# An antibody Fv against an AMED_5909 family protein

The target is an AMED_5909 family protein from Pseudonocardiaceae.

Target sequence: MDERRPAAVWQDVQACQTLMQVHEALARLRPPKGADAARWVTYRRRSAAAYEQIADIDRGHHHEALYWAQRERTQANEIARHGVPKPGGSGAGQS

Starting Fv, numbered sequentially along each chain: VH: EVKLLESGPGLVQPSQTLSLTCTVSGFSLTGYLVSWVRQPPGKGLEWIAAIFFDGDKYYNSALKSRLSINRDTSKSQVFLKMNSLQTEDTAIYFCTRLFAPDDSDYWGPGTMVTVSS VL: DIQMTQSPPSLSASLGDKVTITCQASQDVFFFLAWYQQKPGKAPRQLIRYADELTLGTPSRFSGSGSGRDFSFSISNVASEDIASYYCLQELFPVTFGAGTKLEIK

Predicted starting complex, target first:
């Protein structure tokens, strides 16, 4: 158990008890700049799930956690449809 | 087209209560967070309050005891009240739709509020 | 609330210069930091989100970097249209702006 390094880190997110702990854990898991769309979509969707879960654990931050979940899920859907925006180009925003 | 438009009294006296209205169009208040941001003349931006899509509220902690944010979703309006006005509350007050799930960023043109005796 | 210390408060540059503005948070904000540009008499405009991601329509001569508590914003090849005030904003609620940096062209 816990021998997979990416899975072990995501399992640490599931163990969080506060919204701030989720923010910190997700920051450590953030894909590197230049990662492809599939990696970003996976990250965003798993982040949304983590925020949804913490909303019922860290009850004092329930509504804020749901806001972050919605934001992550929306951004995942935008990347899935339009790809990762490129800096400095004429690339479309994900809105 | 997303728009936000502030309205307010312009000139008020110290100790009075400021009442501002933001009228929005092009989106539903039940889907988006709306914030108030102010800027004293020649000075920087200060975030002061937000009302979330579900009606939950956040305030700048230094101002919280004097602030109240509310909304009427059926009229697409957000209201800000600030009690016990002082001259340092003189600022342009912006209604904003920041922090949207799609990262869109909309500002009203702002309304000037002058607190002067 | 998380305090943002922005430096410098003002900056004078020649056309074509590279300029750098910094923000320091009083506690960890991870990557939840944006940069705003405000031209005189106008509402602010977001240039950068998530510390280093340019928004749609932001020229590539603008850049951001940093994470945690320490963040930088740079303009390479400064142009006359860059005359503005620049603000960082940390996005963990309650959110807070830095005090701003006024950029002038000498």
């Amino acid at each position: 158990m816990d021998e997979r390094r990416p899975a072990a880190v995501w399992q640490d997110v599931q163990a969080c008890q506060t919204l701030m702990q989720v923010h910190e854990a997700l920051a450590r898991l953030r894909p590197p700049k230049g990662a492809d769309a599939a990696r970003w979509v996976t990250y965003r969707r798993r982040s949304a799930a983590a925020y949804e879960q913490i909303a019922d654990i860290d009850r004092g931050h329930h509504h804020e956690a749901l806001y972050w979940a919605q934001r992550e899920r929306t951004q995942a859907n935008e990347i899935a449809r339009h790809g990762v925006p490129k800096p400095g180009g004429s690339g479309a925003g994900q809105s | 087209e997303v728009k936000l438009l502030e309205s307010g009294p312009g000139l008020v006296q110290p100790s009075q209560t400021l009442s501002l209205t933001c009228t929005v169009s092009g989106f539903s208040l039940t889907g988006y967070l709306v914030s108030w941001v102010r800027q004293p003349p020649g000075k920087g931006l200060e975030w002061i309050a937000a009302i979330f899509f579900d009606g939950d509220k956040y305030y700048n902690s230094a101002l919280k005891s004097r602030l109240s944010i509310n909304r009427d979703t059926s009229k697409s309006q957000v209201f800000l009240k600030m009690n016990s006005l002082q001259t340092e509350d003189t600022a342009i007050y912006f209604c904003t739709r920041l922090f949207a799930p799609d990262d869109s960023d909309y500002w009203g043109p702002g309304t000037m509020v002058t607190v002067s005796s | 609330d998380i305090q943002m210390t922005q430096s410098p408060p003002s900056l004078s540059a020649s056309l074509g210069d590279k300029v750098t503005i910094t923000c320091q948070a009083s506690q960890d904000v991870f990557f939840f930091l944006a940069w705003y540009q405000q031209k005189p008499g106008k509402a602010p405009r977001q240039l950068i989100r998530y510390a280093d991601e340019l928004t749609l329509g932001t020229p590539s001569r603008f850049s951001g970097s940093g994470s945690g508590r320490d963040f930088s914003f740079s303009i390479s090849n400064v142009a006359s249209e860059d005359i503005a005030s620049y603000y960082c904003l940390q996005e963990l609620f309650p959110v807070t702006f830095g005090a701003g940096t006024k950029l002038e062209i000498k």

All structures and binding changes described here are computational predictions, not experimental observations.

## Light CDR-L2 and CDR-L3

The first candidate, light p.Leu56His/p.Glu91Tyr, brings a large loss in predicted affinity. In the starting design, light Leu56 in CDR-L2 rests on target Gly91 and Ala92, while light Glu91 in CDR-L3 forms a salt bridge with target Arg71. The candidate cannot be placed reliably on the target. Losing the charge pair is a plausible cause, although the two mutations cannot be separated. The starting design stays.

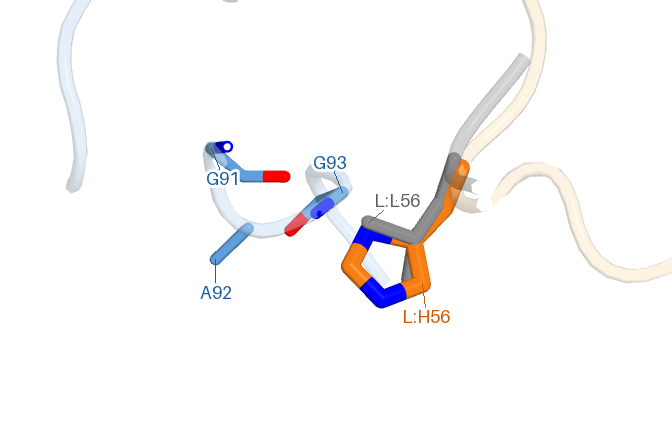
Light p.Leu56His laid onto the earlier pose near target Gly91, Ala92 and Gly93, with the old side chain gray, the new one orange and target residues blue. Each close-up shows one of several predicted models, with close polar atoms joined by dashes; the text counts only contacts that most of the models share.

For light p.Leu92Ile, the predicted binding outlook is neutral. Leucine at this CDR-L3 position lies against target Met20 and His23, whereas isoleucine, which branches closer to the backbone, reaches only Met20. The His23 contact appears dispensable here, but nothing is gained and leucine stays.

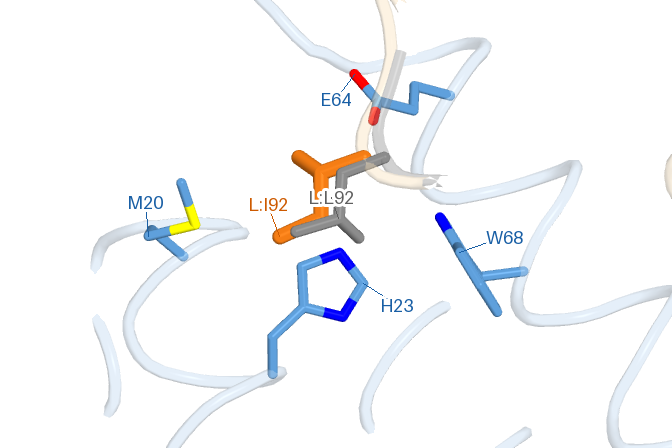
Light p.Leu92Ile with target Met20, His23, Glu64 and Trp68.

## Heavy CDR-H3 and CDR-H1

With heavy p.Leu98Met, the complex is predicted to form more readily. Neither side chain at this CDR-H3 position makes a lasting contact with the target, so direct contacts do not explain the gain. Elsewhere, light Phe93 acquires a backbone hydrogen bond to target Glu64, and the flexible methionine may let the loops settle differently. This candidate becomes the best design so far.

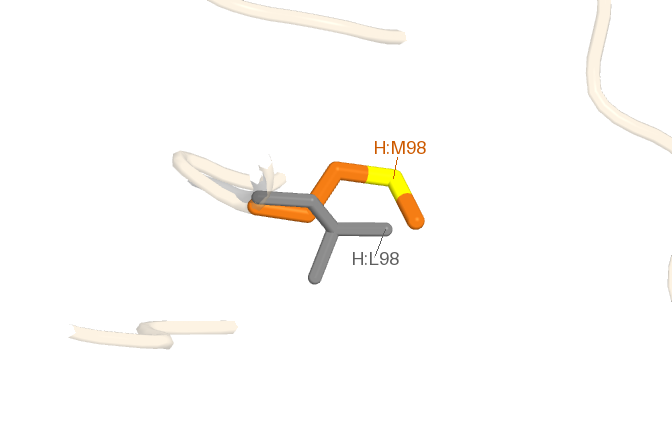
Heavy p.Leu98Met, with no target residue near enough to be drawn.

Heavy p.Gly31Ser/p.Phe99Met probably improves binding, according to the model. In CDR-H1, heavy Gly31 only grazes target Gln70, but serine forms a backbone hydrogen bond with it. In CDR-H3, heavy Met99 preserves both the packing and the backbone hydrogen bond that phenylalanine makes with target Tyr67, so a ring seems unnecessary. Heavy Phe53 also comes to lie against target Gln70. Neither mutation can be credited alone, and both are carried forward.

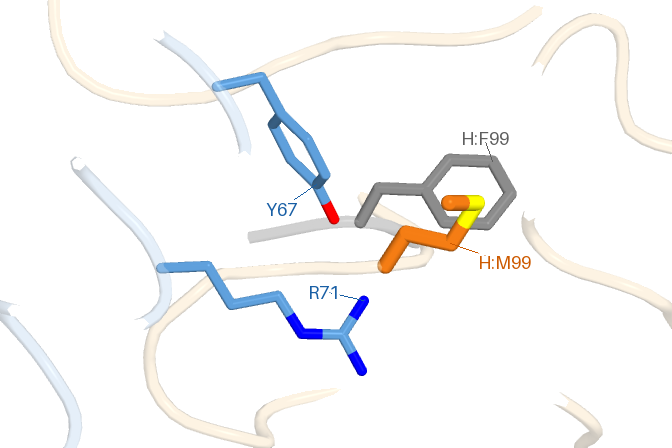
Heavy p.Phe99Met with target Tyr67 and Arg71.

## Packing against the target helices

Candidate light p.Phe32Ser/p.Leu92Val shows a large drop in computed affinity. Light Phe32 in CDR-L1 sits against target His23 and Trp68, while the small, polar serine scarcely reaches Trp68. Light Val92 keeps target Met20 but gives up His23. The binder shifts, and heavy Phe53 loses its packing on target Gln70. Since isoleucine at light 92 surrenders His23 harmlessly, the missing aromatic ring is the likelier cause, though losing both His23 contacts together may also matter. Neither mutation is kept.

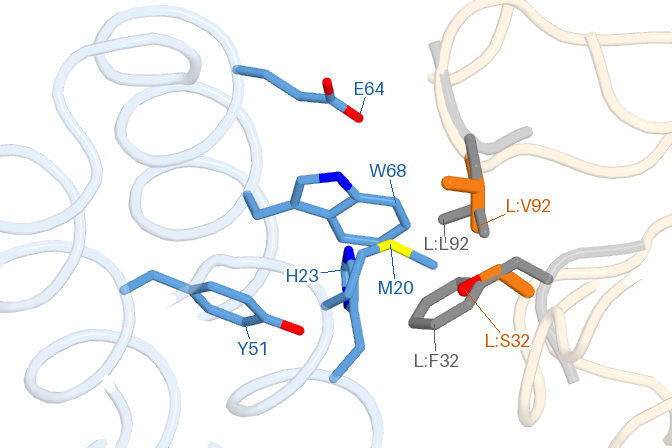
Light p.Phe32Ser/p.Leu92Val with target Met20, His23, Tyr51, Glu64 and Trp68.

The predicted outlook for heavy p.Pro101Glu/light p.Phe93Tyr is weaker binding. Heavy Pro101 in CDR-H3 nestles against target Gln70, Arg71 and Thr74 and makes a backbone hydrogen bond with Gln75. Glutamate retains only the Thr74 contact and forms no salt bridge with Arg71. Light Tyr93 preserves phenylalanine's packing on target Glu64 and Tyr67 and adds a backbone hydrogen bond to Glu64. The lost contacts point toward the glutamate without proving it responsible, and the pair is set aside.

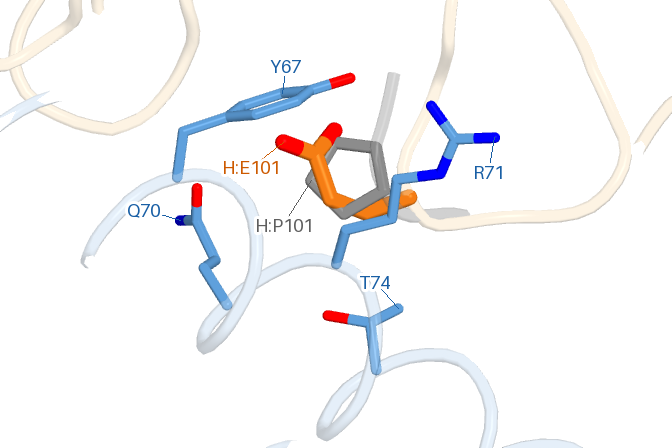
Heavy p.Pro101Glu with target Tyr67, Gln70, Arg71 and Thr74.

If the binder carries light p.Phe93Leu, the complex is expected to form about as readily as with the best design so far. Leucine still meets target Glu64 but loses the ring's contact with Tyr67. Heavy Ser31 also loses its bond to target Gln70, and heavy Phe52 its packing on target His63 and Glu64. The contacts do not explain why these losses cost so little. Phenylalanine is retained.

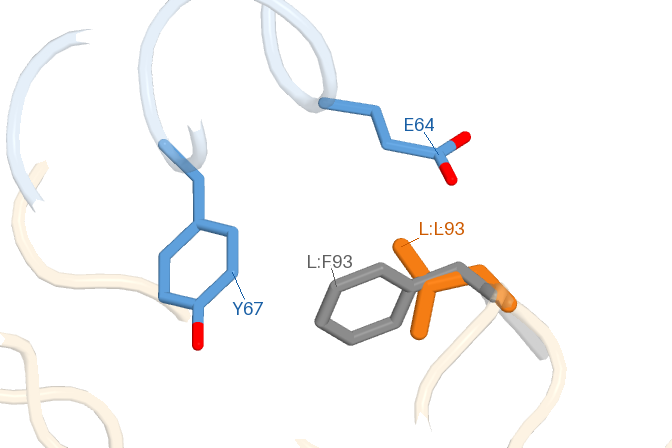
Light p.Phe93Leu with target Glu64 and Tyr67.

## Around target Arg71, Gln75 and Ala27

Light p.Tyr50Thr makes little difference to predicted binding. The CDR-L2 tyrosine lies against target Arg71 and hydrogen-bonds to it, while the shorter threonine only brushes target Arg30 and Arg71. An aromatic ring beside an arginine is often favorable, but this one appears to contribute little overall. With no gain on offer, tyrosine stays.

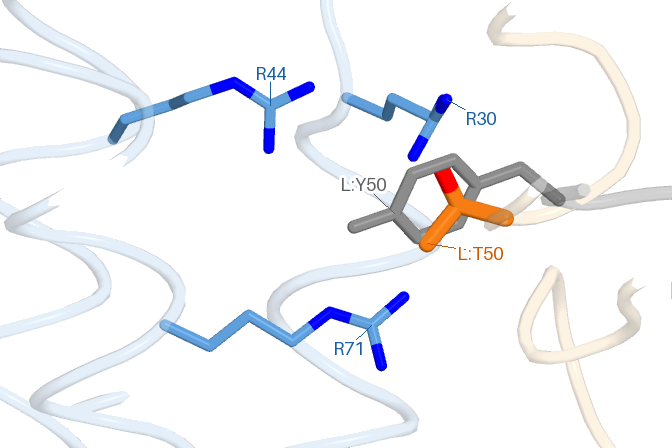
Light p.Tyr50Thr with target Arg30, Arg44 and Arg71.

Candidate heavy p.Asp103Asn/light p.Phe30Gly gives a steep fall in modelled affinity. In CDR-H3, heavy Asn103 turns a marginal contact with target Gln75 into a hydrogen bond. In CDR-L1, however, light Phe30 covers target Met20, His23, Glu24 and Ala27 along a helix, and glycine leaves only a faint touch on Ala27. Heavy Ser31 also loses its bond to target Gln70. Uncovering the helix likely outweighs the new hydrogen bond, and the best design so far stands.

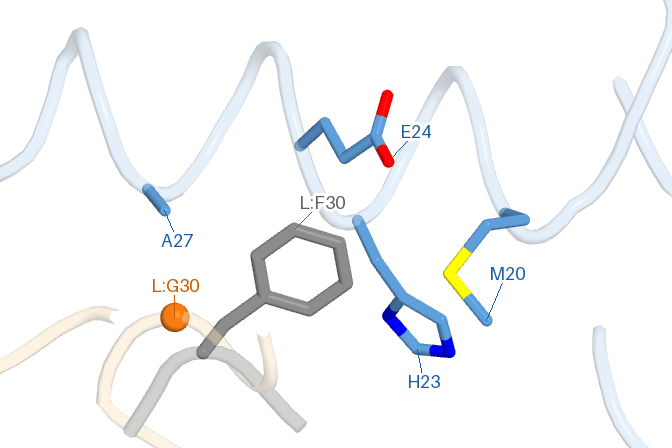
Light p.Phe30Gly with target Met20, His23, Glu24 and Ala27.

For heavy p.Pro101Arg, the computed outlook is essentially unchanged binding. Arginine reproduces proline's packing on target Gln70, Arg71 and Thr74 and its backbone hydrogen bond with Gln75, although the bond between heavy Ser31 and target Gln70 disappears. Its long aliphatic stem may supply surface that the shorter glutamate does not. Keeping these contacts seems to matter more than proline's rigidity. Proline remains.

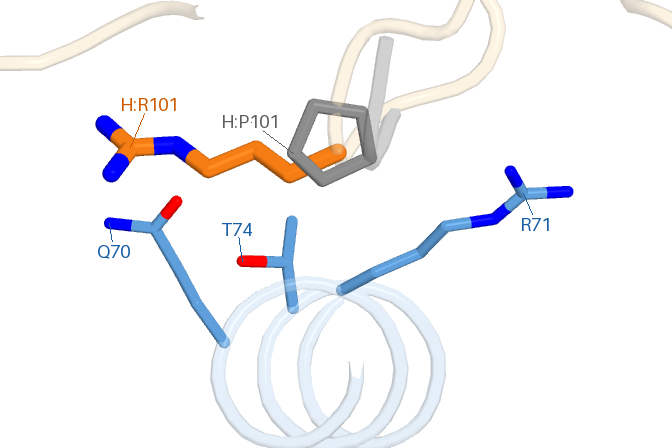
Heavy p.Pro101Arg with target Gln70, Arg71 and Thr74.

## Heavy CDR-H2 and the polar contacts

With heavy p.Asp56Thr/light p.Tyr50Phe, the complex is predicted to form about as readily as before. Heavy Thr56 in CDR-H2 keeps aspartate's packing on target His63 and adds a hydrogen bond. Light Phe50 still lies against target Arg71 but lacks the hydroxyl to bond with it. Elsewhere, heavy Ser31, Phe52 and Phe53 lose contacts with target Gln70, Glu64 and Leu66, respectively. The changes may offset one another, or each may be minor. Neither mutation is adopted.

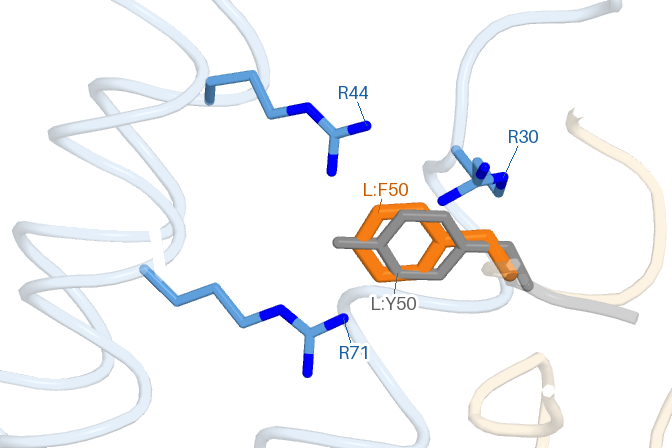
Light p.Tyr50Phe with target Arg30, Arg44 and Arg71.

Heavy p.Tyr58Arg/p.Asp102Ser is expected to strengthen binding. In CDR-H2, heavy Tyr58 packs against target Glu64 and hydrogen-bonds to it, and arginine replaces this with a salt bridge. In CDR-H3, heavy position 102 only skims target Thr74 and Gln75 with either residue. Light Asp52 gains a backbone hydrogen bond to target Lys33, while heavy Phe53 leaves target Tyr67. The new charge pair is the most evident explanation, though removing the aspartate's charge could contribute. Both mutations enter the best design so far.

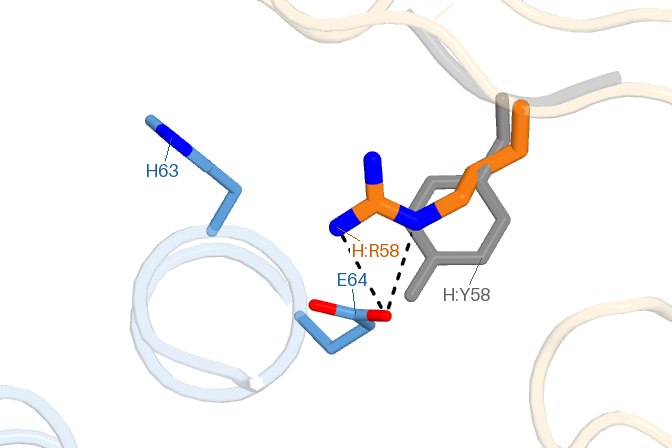
Heavy p.Tyr58Arg with target His63 and Glu64.

Candidate light p.Glu91Trp produces a large loss in predicted affinity. Glutamate lies against target Trp68 and pairs with Arg71. Tryptophan packs on both but cannot form the salt bridge, and light Tyr50 loses contacts with target Arg30, Arg44 and Arg71. New contacts from heavy Leu33 to target Tyr67 and from the heavy Met99 backbone to target Arg71 do not compensate. This lone mutation, like the earlier candidate containing light Tyr91, suggests that the site needs an acid, has little room for a ring, or both. Glutamate stays.

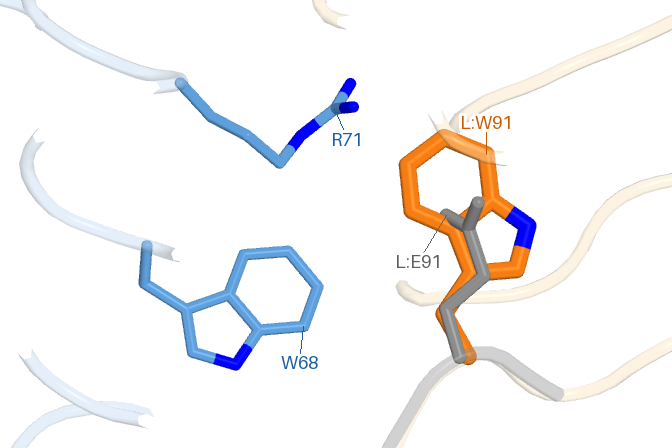
Light p.Glu91Trp with target Trp68 and Arg71.

## The edges of the heavy-chain contact

The predicted binding outlook for heavy p.Ser102Thr is neutral. Threonine, larger by a methyl group, brushes target Glu78 as well as Thr74 and Gln75, but grips none of them. Light Asp52 loses its backbone bond to target Lys33. The position appears too peripheral for so small a change to count, and serine is kept.

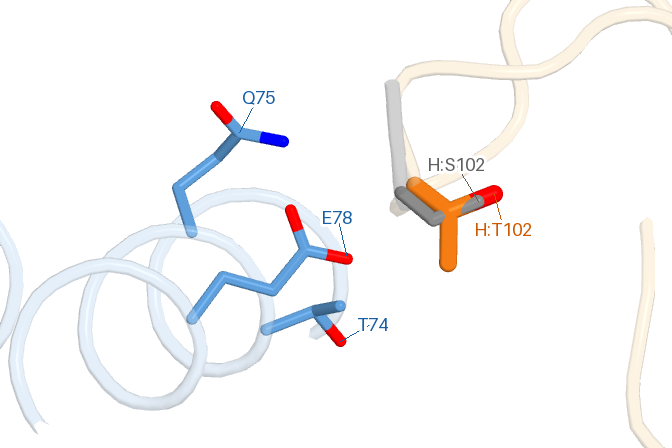
Heavy p.Ser102Thr with target Thr74, Gln75 and Glu78.

If the binder takes on heavy p.Asp56Gln/light p.Phe30Gly, the complex is expected to form less readily. Heavy Asp56 now both packs on and hydrogen-bonds to target His63, and glutamine keeps only the packing. Light Gly30 has no persistent contact where phenylalanine spans target Met20, His23, Glu24 and Ala27. Heavy Phe53 regains target Tyr67. Both candidates containing light Gly30 fare worse, which implicates the missing ring, although that mutation is never tested alone. The pair is dropped.

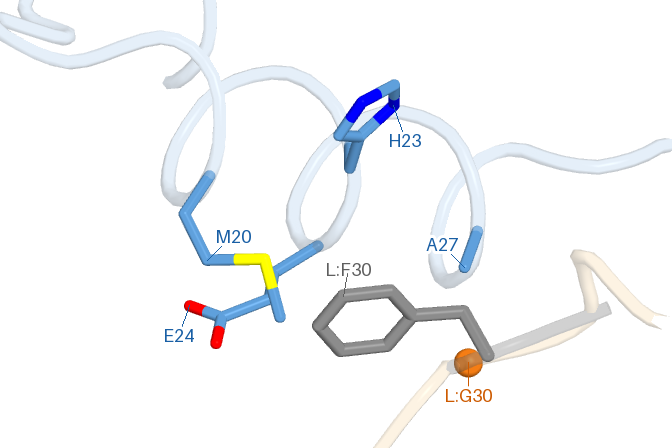
Light p.Phe30Gly with target Met20, His23, Glu24 and Ala27.

Heavy p.Phe53Ile probably leaves binding much as it is, by the model's estimate. The CDR-H2 phenylalanine rests on target Leu66, whereas isoleucine merely grazes target Gln70, and light Asp52 again loses its bond to target Lys33. The ring changes partners from one design to another, consistent with a loose, minor contact. Phenylalanine stays.

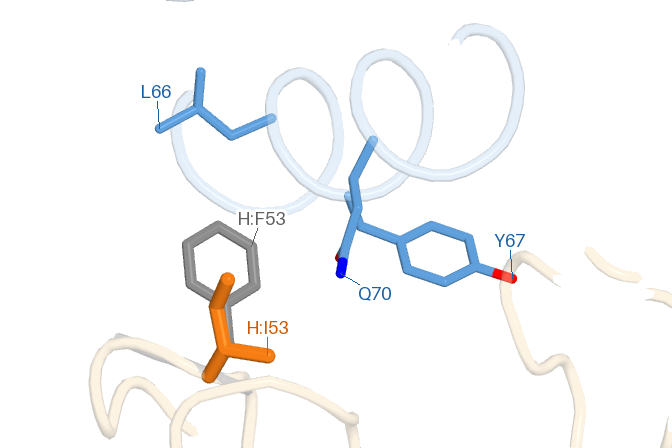
Heavy p.Phe53Ile with target Leu66, Tyr67 and Gln70.

## The interface as a whole

The best design overall carries heavy p.Gly31Ser/p.Tyr58Arg/p.Leu98Met/p.Phe99Met/p.Asp102Ser and an unchanged light chain. It is predicted to bind far better than the starting design, with a confidently modelled interface.

Final sequence: VH: EVKLLESGPGLVQPSQTLSLTCTVSGFSLTSYLVSWVRQPPGKGLEWIAAIFFDGDKRYNSALKSRLSINRDTSKSQVFLKMNSLQTEDTAIYFCTRMMAPSDSDYWGPGTMVTVSS VL: DIQMTQSPPSLSASLGDKVTITCQASQDVFFFLAWYQQKPGKAPRQLIRYADELTLGTPSRFSGSGSGRDFSFSISNVASEDIASYYCLQELFPVTFGAGTKLEIK

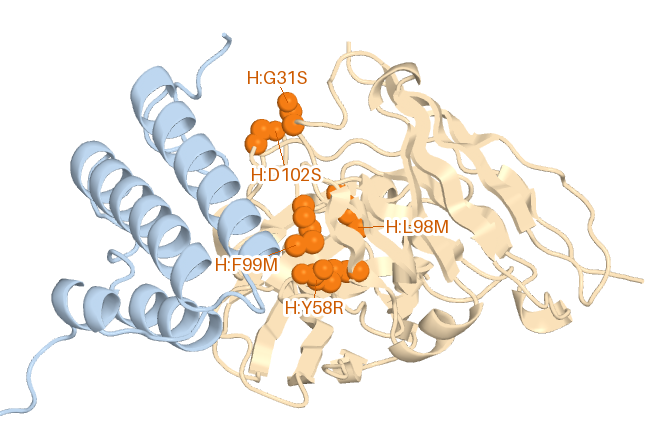
The final complex, with the target pale blue, the binder pale orange and side chains that differ from the start as orange spheres.

The predictions favor a binder that complements the target's charges and covers its helical surface. The clearest preference is for glutamate at light 91, opposite target Arg71. Arginine at heavy 58 suits target Glu64, though its benefit is seen only alongside heavy Ser102. Light Asp52 and Glu53 pair with target Arg30, and Glu53 also with Arg44, but neither acid is tested.

For packing, the predictions favor aromatic rings at light 30 and 32, over the target's Met20 to Ala27 stretch and Trp68. Heavy 101 should maintain contact with target Gln70, Arg71 and Thr74, as proline and arginine do. Methionine at heavy 98 helps, apparently indirectly, and heavy Ser31 and Met99 are favored as a pair, meeting target Gln70 and Tyr67. Light 50, 92 and 93 and heavy 53 and 102 each tolerate a substitution without predicted gain.

The changes to avoid are a bulky aromatic at light 91 and, on the evidence of paired mutations, very small residues at light 30 or 32 and glutamate at heavy 101. In these predictions, an extra hydrogen bond elsewhere does not make up for losing the central salt bridge or broad packing against the helices.